The target was a bacterial transcriptional regulator of the ArsR family. Its site was a long, mostly helical surface, with aromatic and aliphatic side chains bordered by charged ones.

Target sequence: MSADPVWDALADPTRREIVTRLAEQDLAAGEIAEFFPVSRPGISRHLRVLREAGLVSVRGQAQRRIYRLEPEAIDPVGQWCSQVTTFWNQRLDALETEIARGRRATRDADPAPGAEPEETP

The starting design was a 64-residue minibinder with two helices: QSRNKYSKKQRRAILEVFSAILEFPEVTKKLAESGSEGAIEELEVAIAIFRERIKAYKEVKKSS

Predicted structure:
Amino acid sequence: MSADPVWDALADPTRREIVTRLAEQDLAAGEIAEFFPVSRPGISRHLRVLREAGLVSVRGQAQRRIYRLEPEAIDPVGQWCSQVTTFWNQRLDALETEIARGRRATRDADPAPGAEPEETP
Amino acid sequence: QSRNKYSKKQRRAILEVFSAILEFPEVTKKLAESGSEGAIEELEVAIAIFRERIKAYKEVKKSS
């Protein structure tokens, strides 16, 4: 119900980084825009989504609008991370084992090893 | 002592590990779709980064 807007707002990687920077310090909208290659109207839309989700608040200071992270909005995220990081530690252990198996299989297989020297994702 | 559940440092670590949790499956998907010779090495790097985010999160959780 009310938690859904927080999760929806944080699905976007730009909004996650905005909130992460606001966790360090309060920032004016212009200062936030300096960190991102997104246009000023794009930043304003992100800030509106974050404010409507309750993740940030805004106050006036002279002619500036200063944004701050609402600390209580992070509480359910922290609770979720506590549970999920345990799962991921175990999952990462399994992935490392599979990588080691794949490296043995690659060494044991005799394919033409003419891998593209400049291939990168 | 504080009415806030998390300290400022903890909130930053929460947000950083949250982003890593969300981004890691997308990274692995891109690497699997690439099929490149370097995909395994890139996956190892992504795993190492993810573990560092989890470790940092757990460190600040313990020291609060």

All structures and binding outcomes described here were computed, and none was backed by experiment. Each step edited the reference, meaning the best binder up to that point, and only an improvement replaced it.

Step 1 made L15N, L31Y and E37V in the starting design. L15, in the binder's first helix, lay against target V19 and I74, while the other two had no lasting target contact. With these edits, predicted binding came out far weaker than for the reference, and no reliable bound structure emerged. A polar amide on a hydrophobic patch was a plausible cause, though L15N was not tested alone.

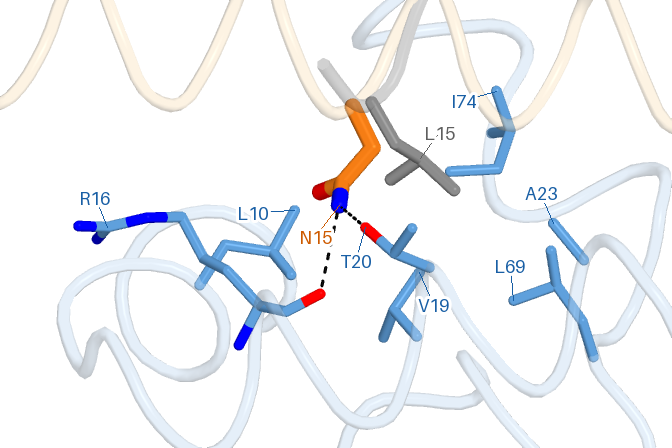
L15N is shown near target V19 and I74, with the old side chain gray, the new one orange and target residues blue. Here and below, any dashes link polar atoms that lie close in one sampled model; some don't hold up in repeat predictions, and the text doesn't count them.

Step 2 made P25G in the first helix, where the proline rested on target W88. With P25G, the binder was expected to bind more tightly, and it became the reference. The glycine made no persistent contact, binder I21 exchanged target W88 for C81, and binder Y57 lost target G78 and C81. These contacts did not explain the gain, although removing a rigid proline may have let the helix settle differently.

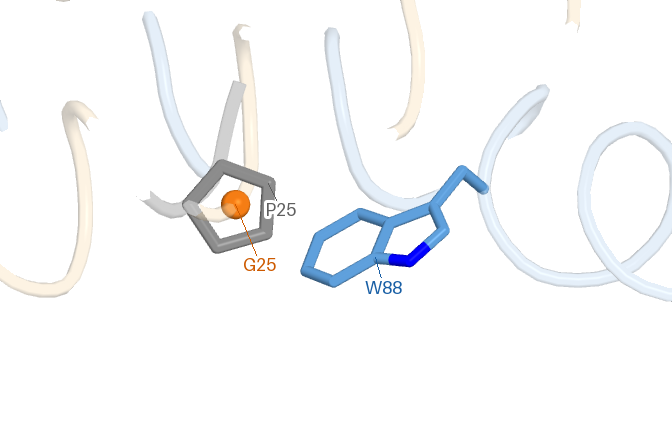
P25G is shown beside target W88.

Step 3 made E44K in the second helix, where the glutamate touched target I99 and formed a salt bridge with R103. Carrying E44K, the binder was predicted to attach far less firmly. It could not be placed with confidence, probably because the edit turned attraction to the arginine into repulsion.

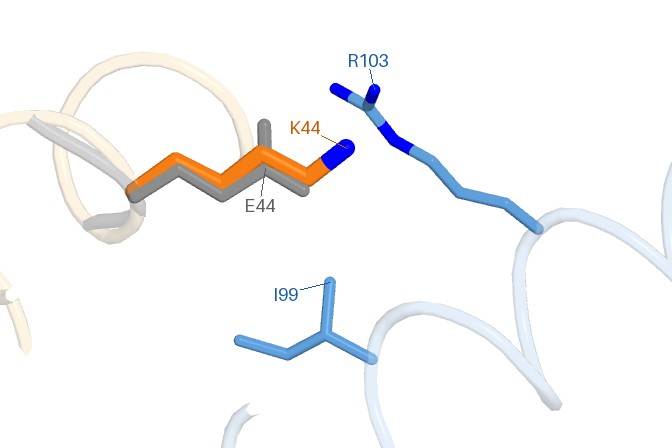
E44K is overlaid on the earlier design's pose beside target I99 and R103.

Step 4 made I14W in the first helix, where the isoleucine nestled against target I74, V77 and G78. Introduced into this binder, I14W was a large setback for predicted binding. The tryptophan touched target D75 and G78, and binder R11 gained a salt bridge to D75, but binder N4, K5 and Y6 each lost packing. The ring was probably too bulky for the space that isoleucine had filled.

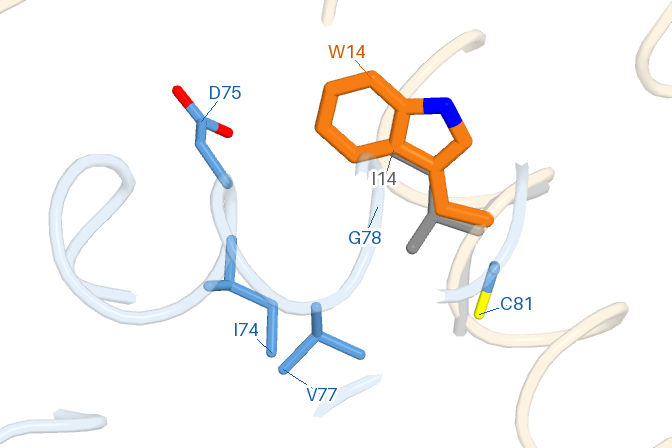
I14W is shown among target I74, D75, V77 and G78.

Step 5 made Q1D at the binder's N-terminus, which only grazed target R68 and P71. The binder with Q1D roughly matched the reference in predicted binding, so the edit was not kept. The aspartate found no stable partner, suggesting that the chain's tip contributed little.

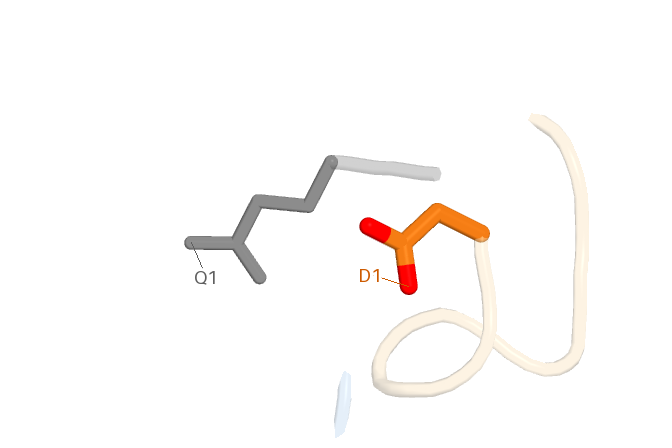
Q1D is shown with the old binder laid onto the new pose and no target residue close enough to draw.

Step 6 combined K5P, I21H and R51K. Binder K5, in the opening loop, touched target D75; I21 met target W80, C81 and V84; and second-helix R51 touched target L92 and formed salt bridges with D93 and E96. Through these edits, computed affinity held about steady, and none was retained. K51 preserved the bridges, P5 lost its contact, and H21 kept only W80. Binder K8 also let go of the target, but new packing by binder I14, V17 and F50 may have offset the losses.

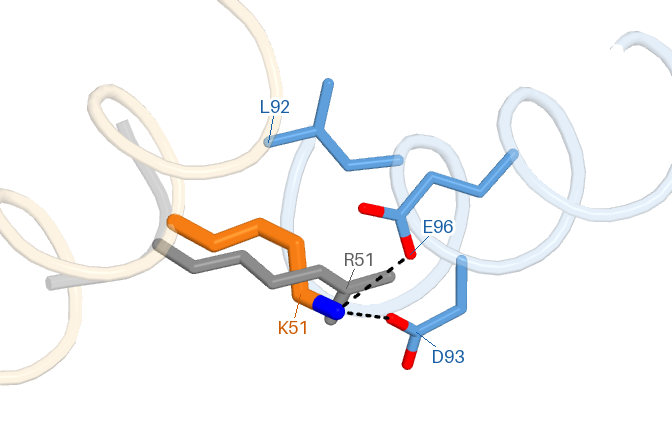
R51K is shown with target L92, D93 and E96.

Step 7 combined L15Q, S36Y and I47V. Binder L15 met target V19 and I74, loop residue S36 had no regular partner, and second-helix I47 sat against target L92, L95 and E96. With these edits, modelled binding came out far weaker than for the reference. No trustworthy pose remained to inspect, but added polarity in one hydrophobic patch and reduced bulk in another could both have contributed.

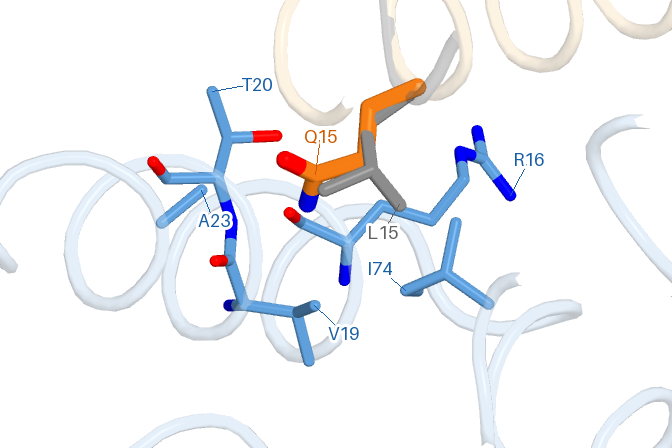
L15Q is overlaid on the earlier design's pose near target V19 and I74.

Step 8 combined V17L, F18L and Y57S. In the binder's first helix, V17 touched target C81 and T85, and F18 occupied a pocket of target W7, L10, R16, V77, W80 and C81. Second-helix Y57 leaned on target S82. With these edits, the binder was expected to bind less tightly. L17 lost T85, L18 lost W7, and S57 made no lasting contact. Reduced packing seemed the likely cause, but no edit could be singled out.

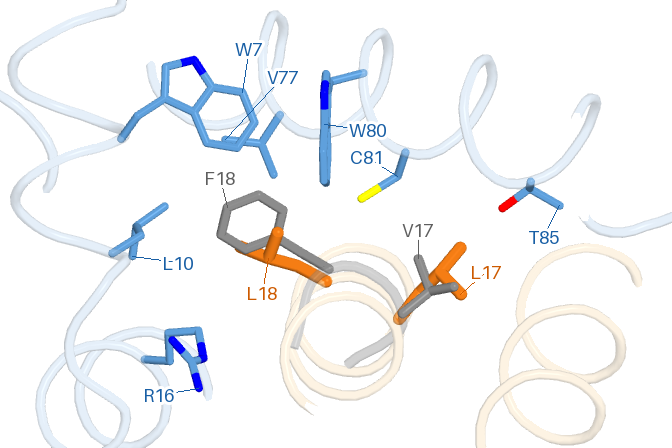
F18L and V17L are shown among target W7, W80, C81 and T85.

Step 9 combined K5N, I40E and I54H. Binder K5 touched target D75, while in the second helix I40 brushed target I99 and R103 and I54 rested on target T85. Carrying these edits, the binder was predicted to attach far less firmly. Its placement was too uncertain to reveal contacts, though making both isoleucines polar may have weakened that helix's hydrophobic face.

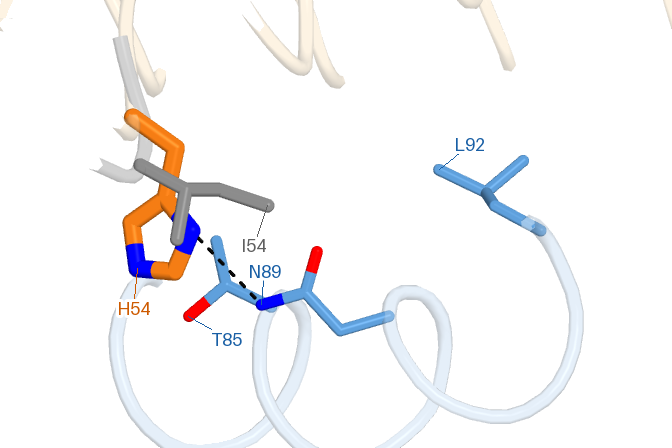
I54H is shown near target T85, N89 and L92.

Step 10 made K8R in the first helix, where the lysine touched target A23 and E24 and hydrogen-bonded to the E24 backbone. In this binder, K8R was an essentially neutral change for predicted binding and was set aside. The arginine bonded to the backbone of both residues, so either long, positive side chain appeared to serve.

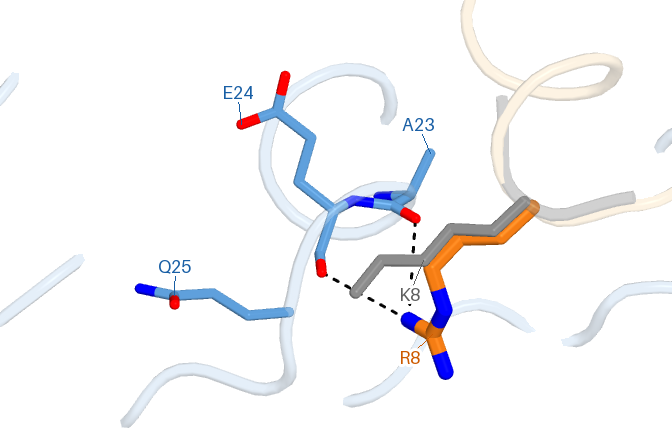
K8R is shown beside target A23, E24 and Q25.

Step 11 made I47H, replacing the isoleucine that met target L92, L95 and E96. The binder with I47H fell far short of the reference in predicted binding. The histidine held none of those contacts, although binder K58 gained a hydrogen bond to target N89. A flat, polar ring probably suited the leucine surface poorly.

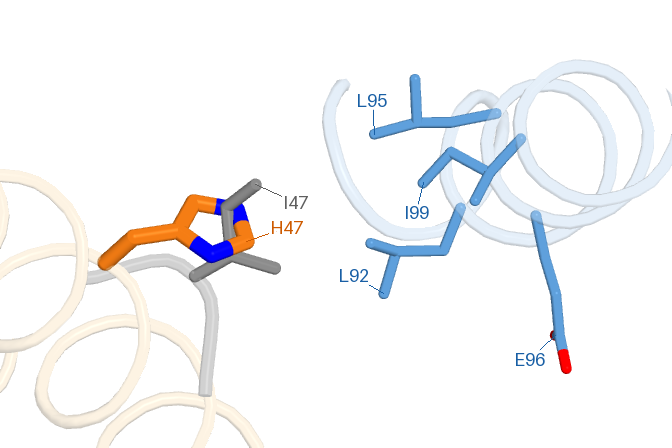
I47H is shown with target L92, L95, E96 and I99.

Step 12 made F24L in the first helix, where the phenylalanine spanned target W88, L92 and L95. With the binder modified in this way, its computed affinity fell. The leucine reached only W88, while binder E44 lost its packing against target I99, and binder I47 against target L95. The larger ring may have both covered this patch and helped seat the second helix.

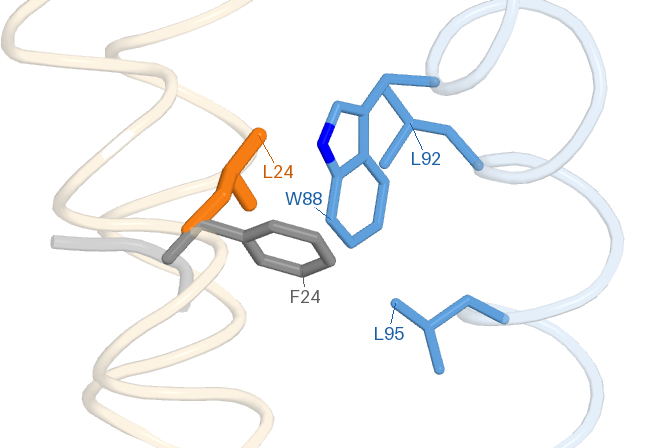
F24L is shown with target W88, L92 and L95.

Step 13 combined V17S, R51L and Y57D. Binder V17 touched target C81 and T85, R51 engaged target L92, D93 and E96, and Y57 lay on target S82. With these edits, predicted binding came out far weaker than for the reference, with no dependable pose. Leucine could not form salt bridges, and serine and aspartate offered less nonpolar surface, so any of the three might have mattered.

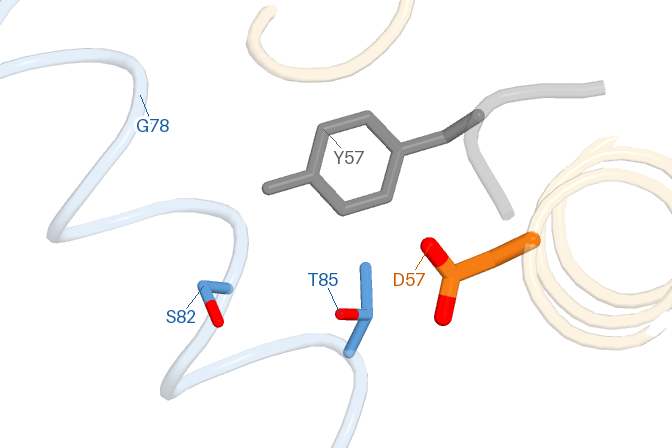
Y57D is overlaid on the earlier design's pose near target G78, S82 and T85.

Step 14 made R11K in the first helix, where the arginine lay along target P71 and I74. With R11K, the binder was expected to bind about as tightly, and the reference stayed. The lysine kept I74 but lost P71, while binder Y57 gained a hydrogen bond to the target G78 backbone. Lysine's hydrocarbon stem apparently did much of the same job.

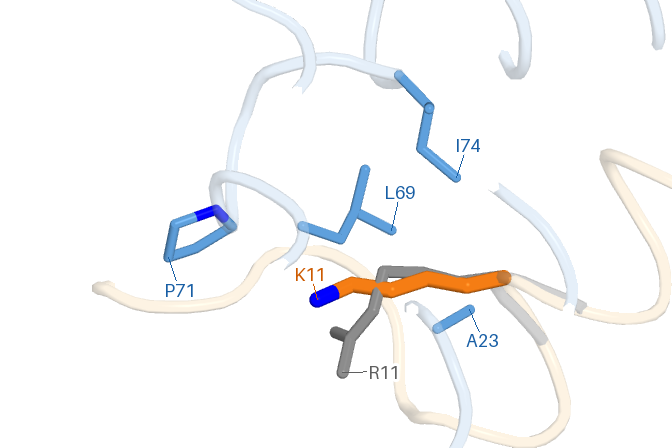
R11K is shown near target P71 and I74.

Step 15 combined N4G, R12Q and R51K. Binder N4, in the opening loop, touched target P71; first-helix R12 touched target T20 and formed a salt bridge with E24; and R51 engaged target L92, D93 and E96. Carrying these edits, the binder was predicted to attach more firmly, and it became the reference. G4 skimmed target E72 and D75, Q12 moved to target A23, and K51 kept the arginine's partners. The backbone of binder K5 gained a hydrogen bond to target D75, and binder E44 added packing against target R103. Glycine may have freed the loop to fit better, but the gain could be credited only to the set.

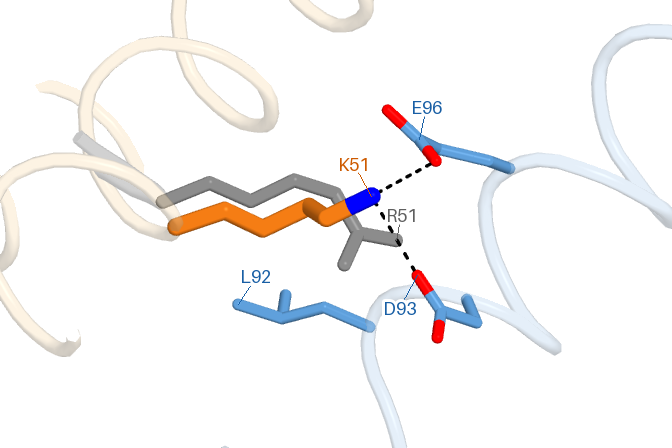
R51K is shown beside target L92, D93 and E96.

Step 16 made F18L alone, in the pocket of target W7, L10, R16, V77, W80 and C81. Introduced into the new reference, F18L was about neutral for predicted binding and was not adopted. The leucine lost W7 and V77 but apparently filled enough of the pocket. This hinted that the decline in step 8 involved V17L or Y57S, although the reference had since changed.

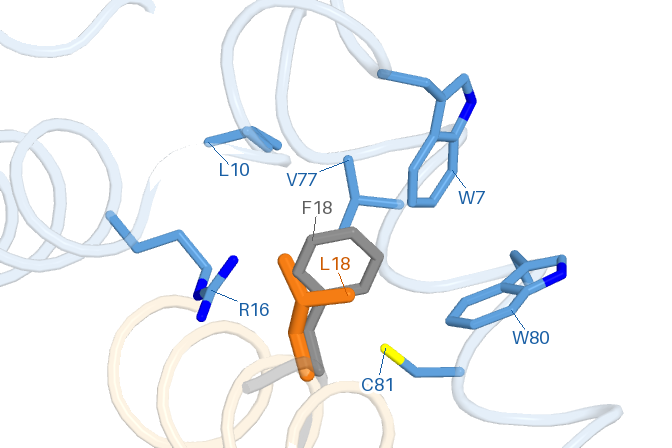
F18L is shown among target W7, L10, R16, V77, W80 and C81.

Step 17 made I54K in the second helix, where the isoleucine rested on target T85 and N89. The binder with I54K underperformed the reference in predicted binding. The lysine kept only T85, and binder V17 lost its own contact with that residue. New hydrogen bonds from binder Y57 and K58 seemingly did not make up for the lost packing.

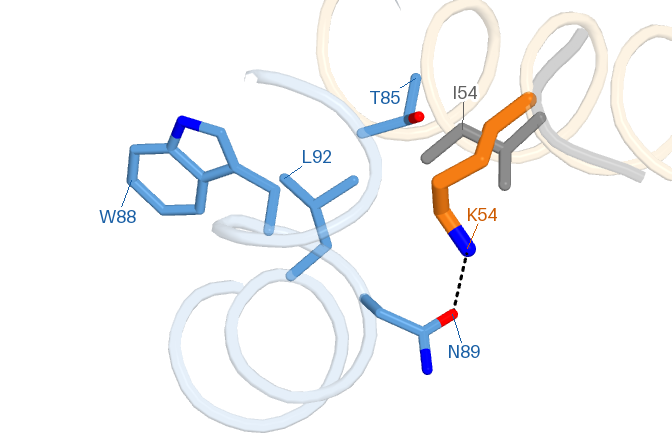
I54K is shown with target T85, W88, N89 and L92.

The best design came from step 15. It carried N4G, R12Q, P25G and R51K, had a confidently modelled interface, and was predicted to bind far better than the start.

Its sequence was: QSRGKYSKKQRQAILEVFSAILEFGEVTKKLAESGSEGAIEELEVAIAIFKERIKAYKEVKKSS

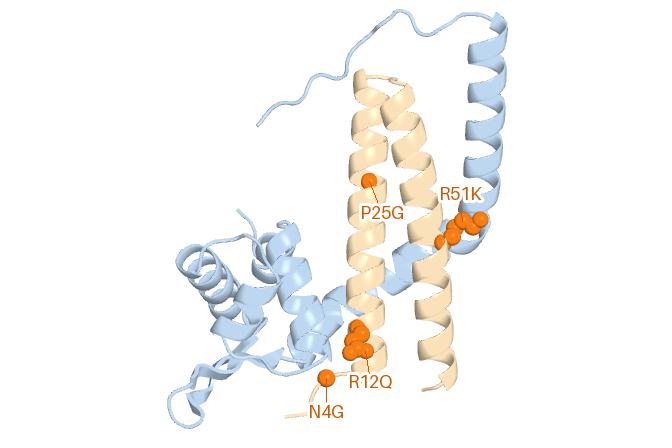
The whole final complex is shown with the target pale blue, the binder pale orange and the side chains that differ from the start as orange spheres.

Overall, the predictions favored a closely fitted hydrophobic face across both binder helices. On the first, that meant a compact aliphatic side chain at position 14 against target I74, V77 and G78, and an aromatic ring at 24 across target W88, L92 and L95. Position 18 accepted phenylalanine or leucine, and leucine at 15 looked worth keeping, though only combined edits tested it. On the second helix, isoleucine was favored at 47 against target L92 and L95, and at 54 against target T85 and N89.

The predictions also favored complementary charges beside that face: an acid at binder position 44 for target R103, and lysine or arginine at 51 for target D93 and E96. Glycine was preferred to proline at 25, N4G and R12Q belonged to a favorable set, and positions 1, 8 and 11 tolerated the edits tried. The things to avoid were a bulky ring at 14, a smaller side chain at 24, a positive charge at 44, and polar or charged replacements at 47, 54 and probably 15.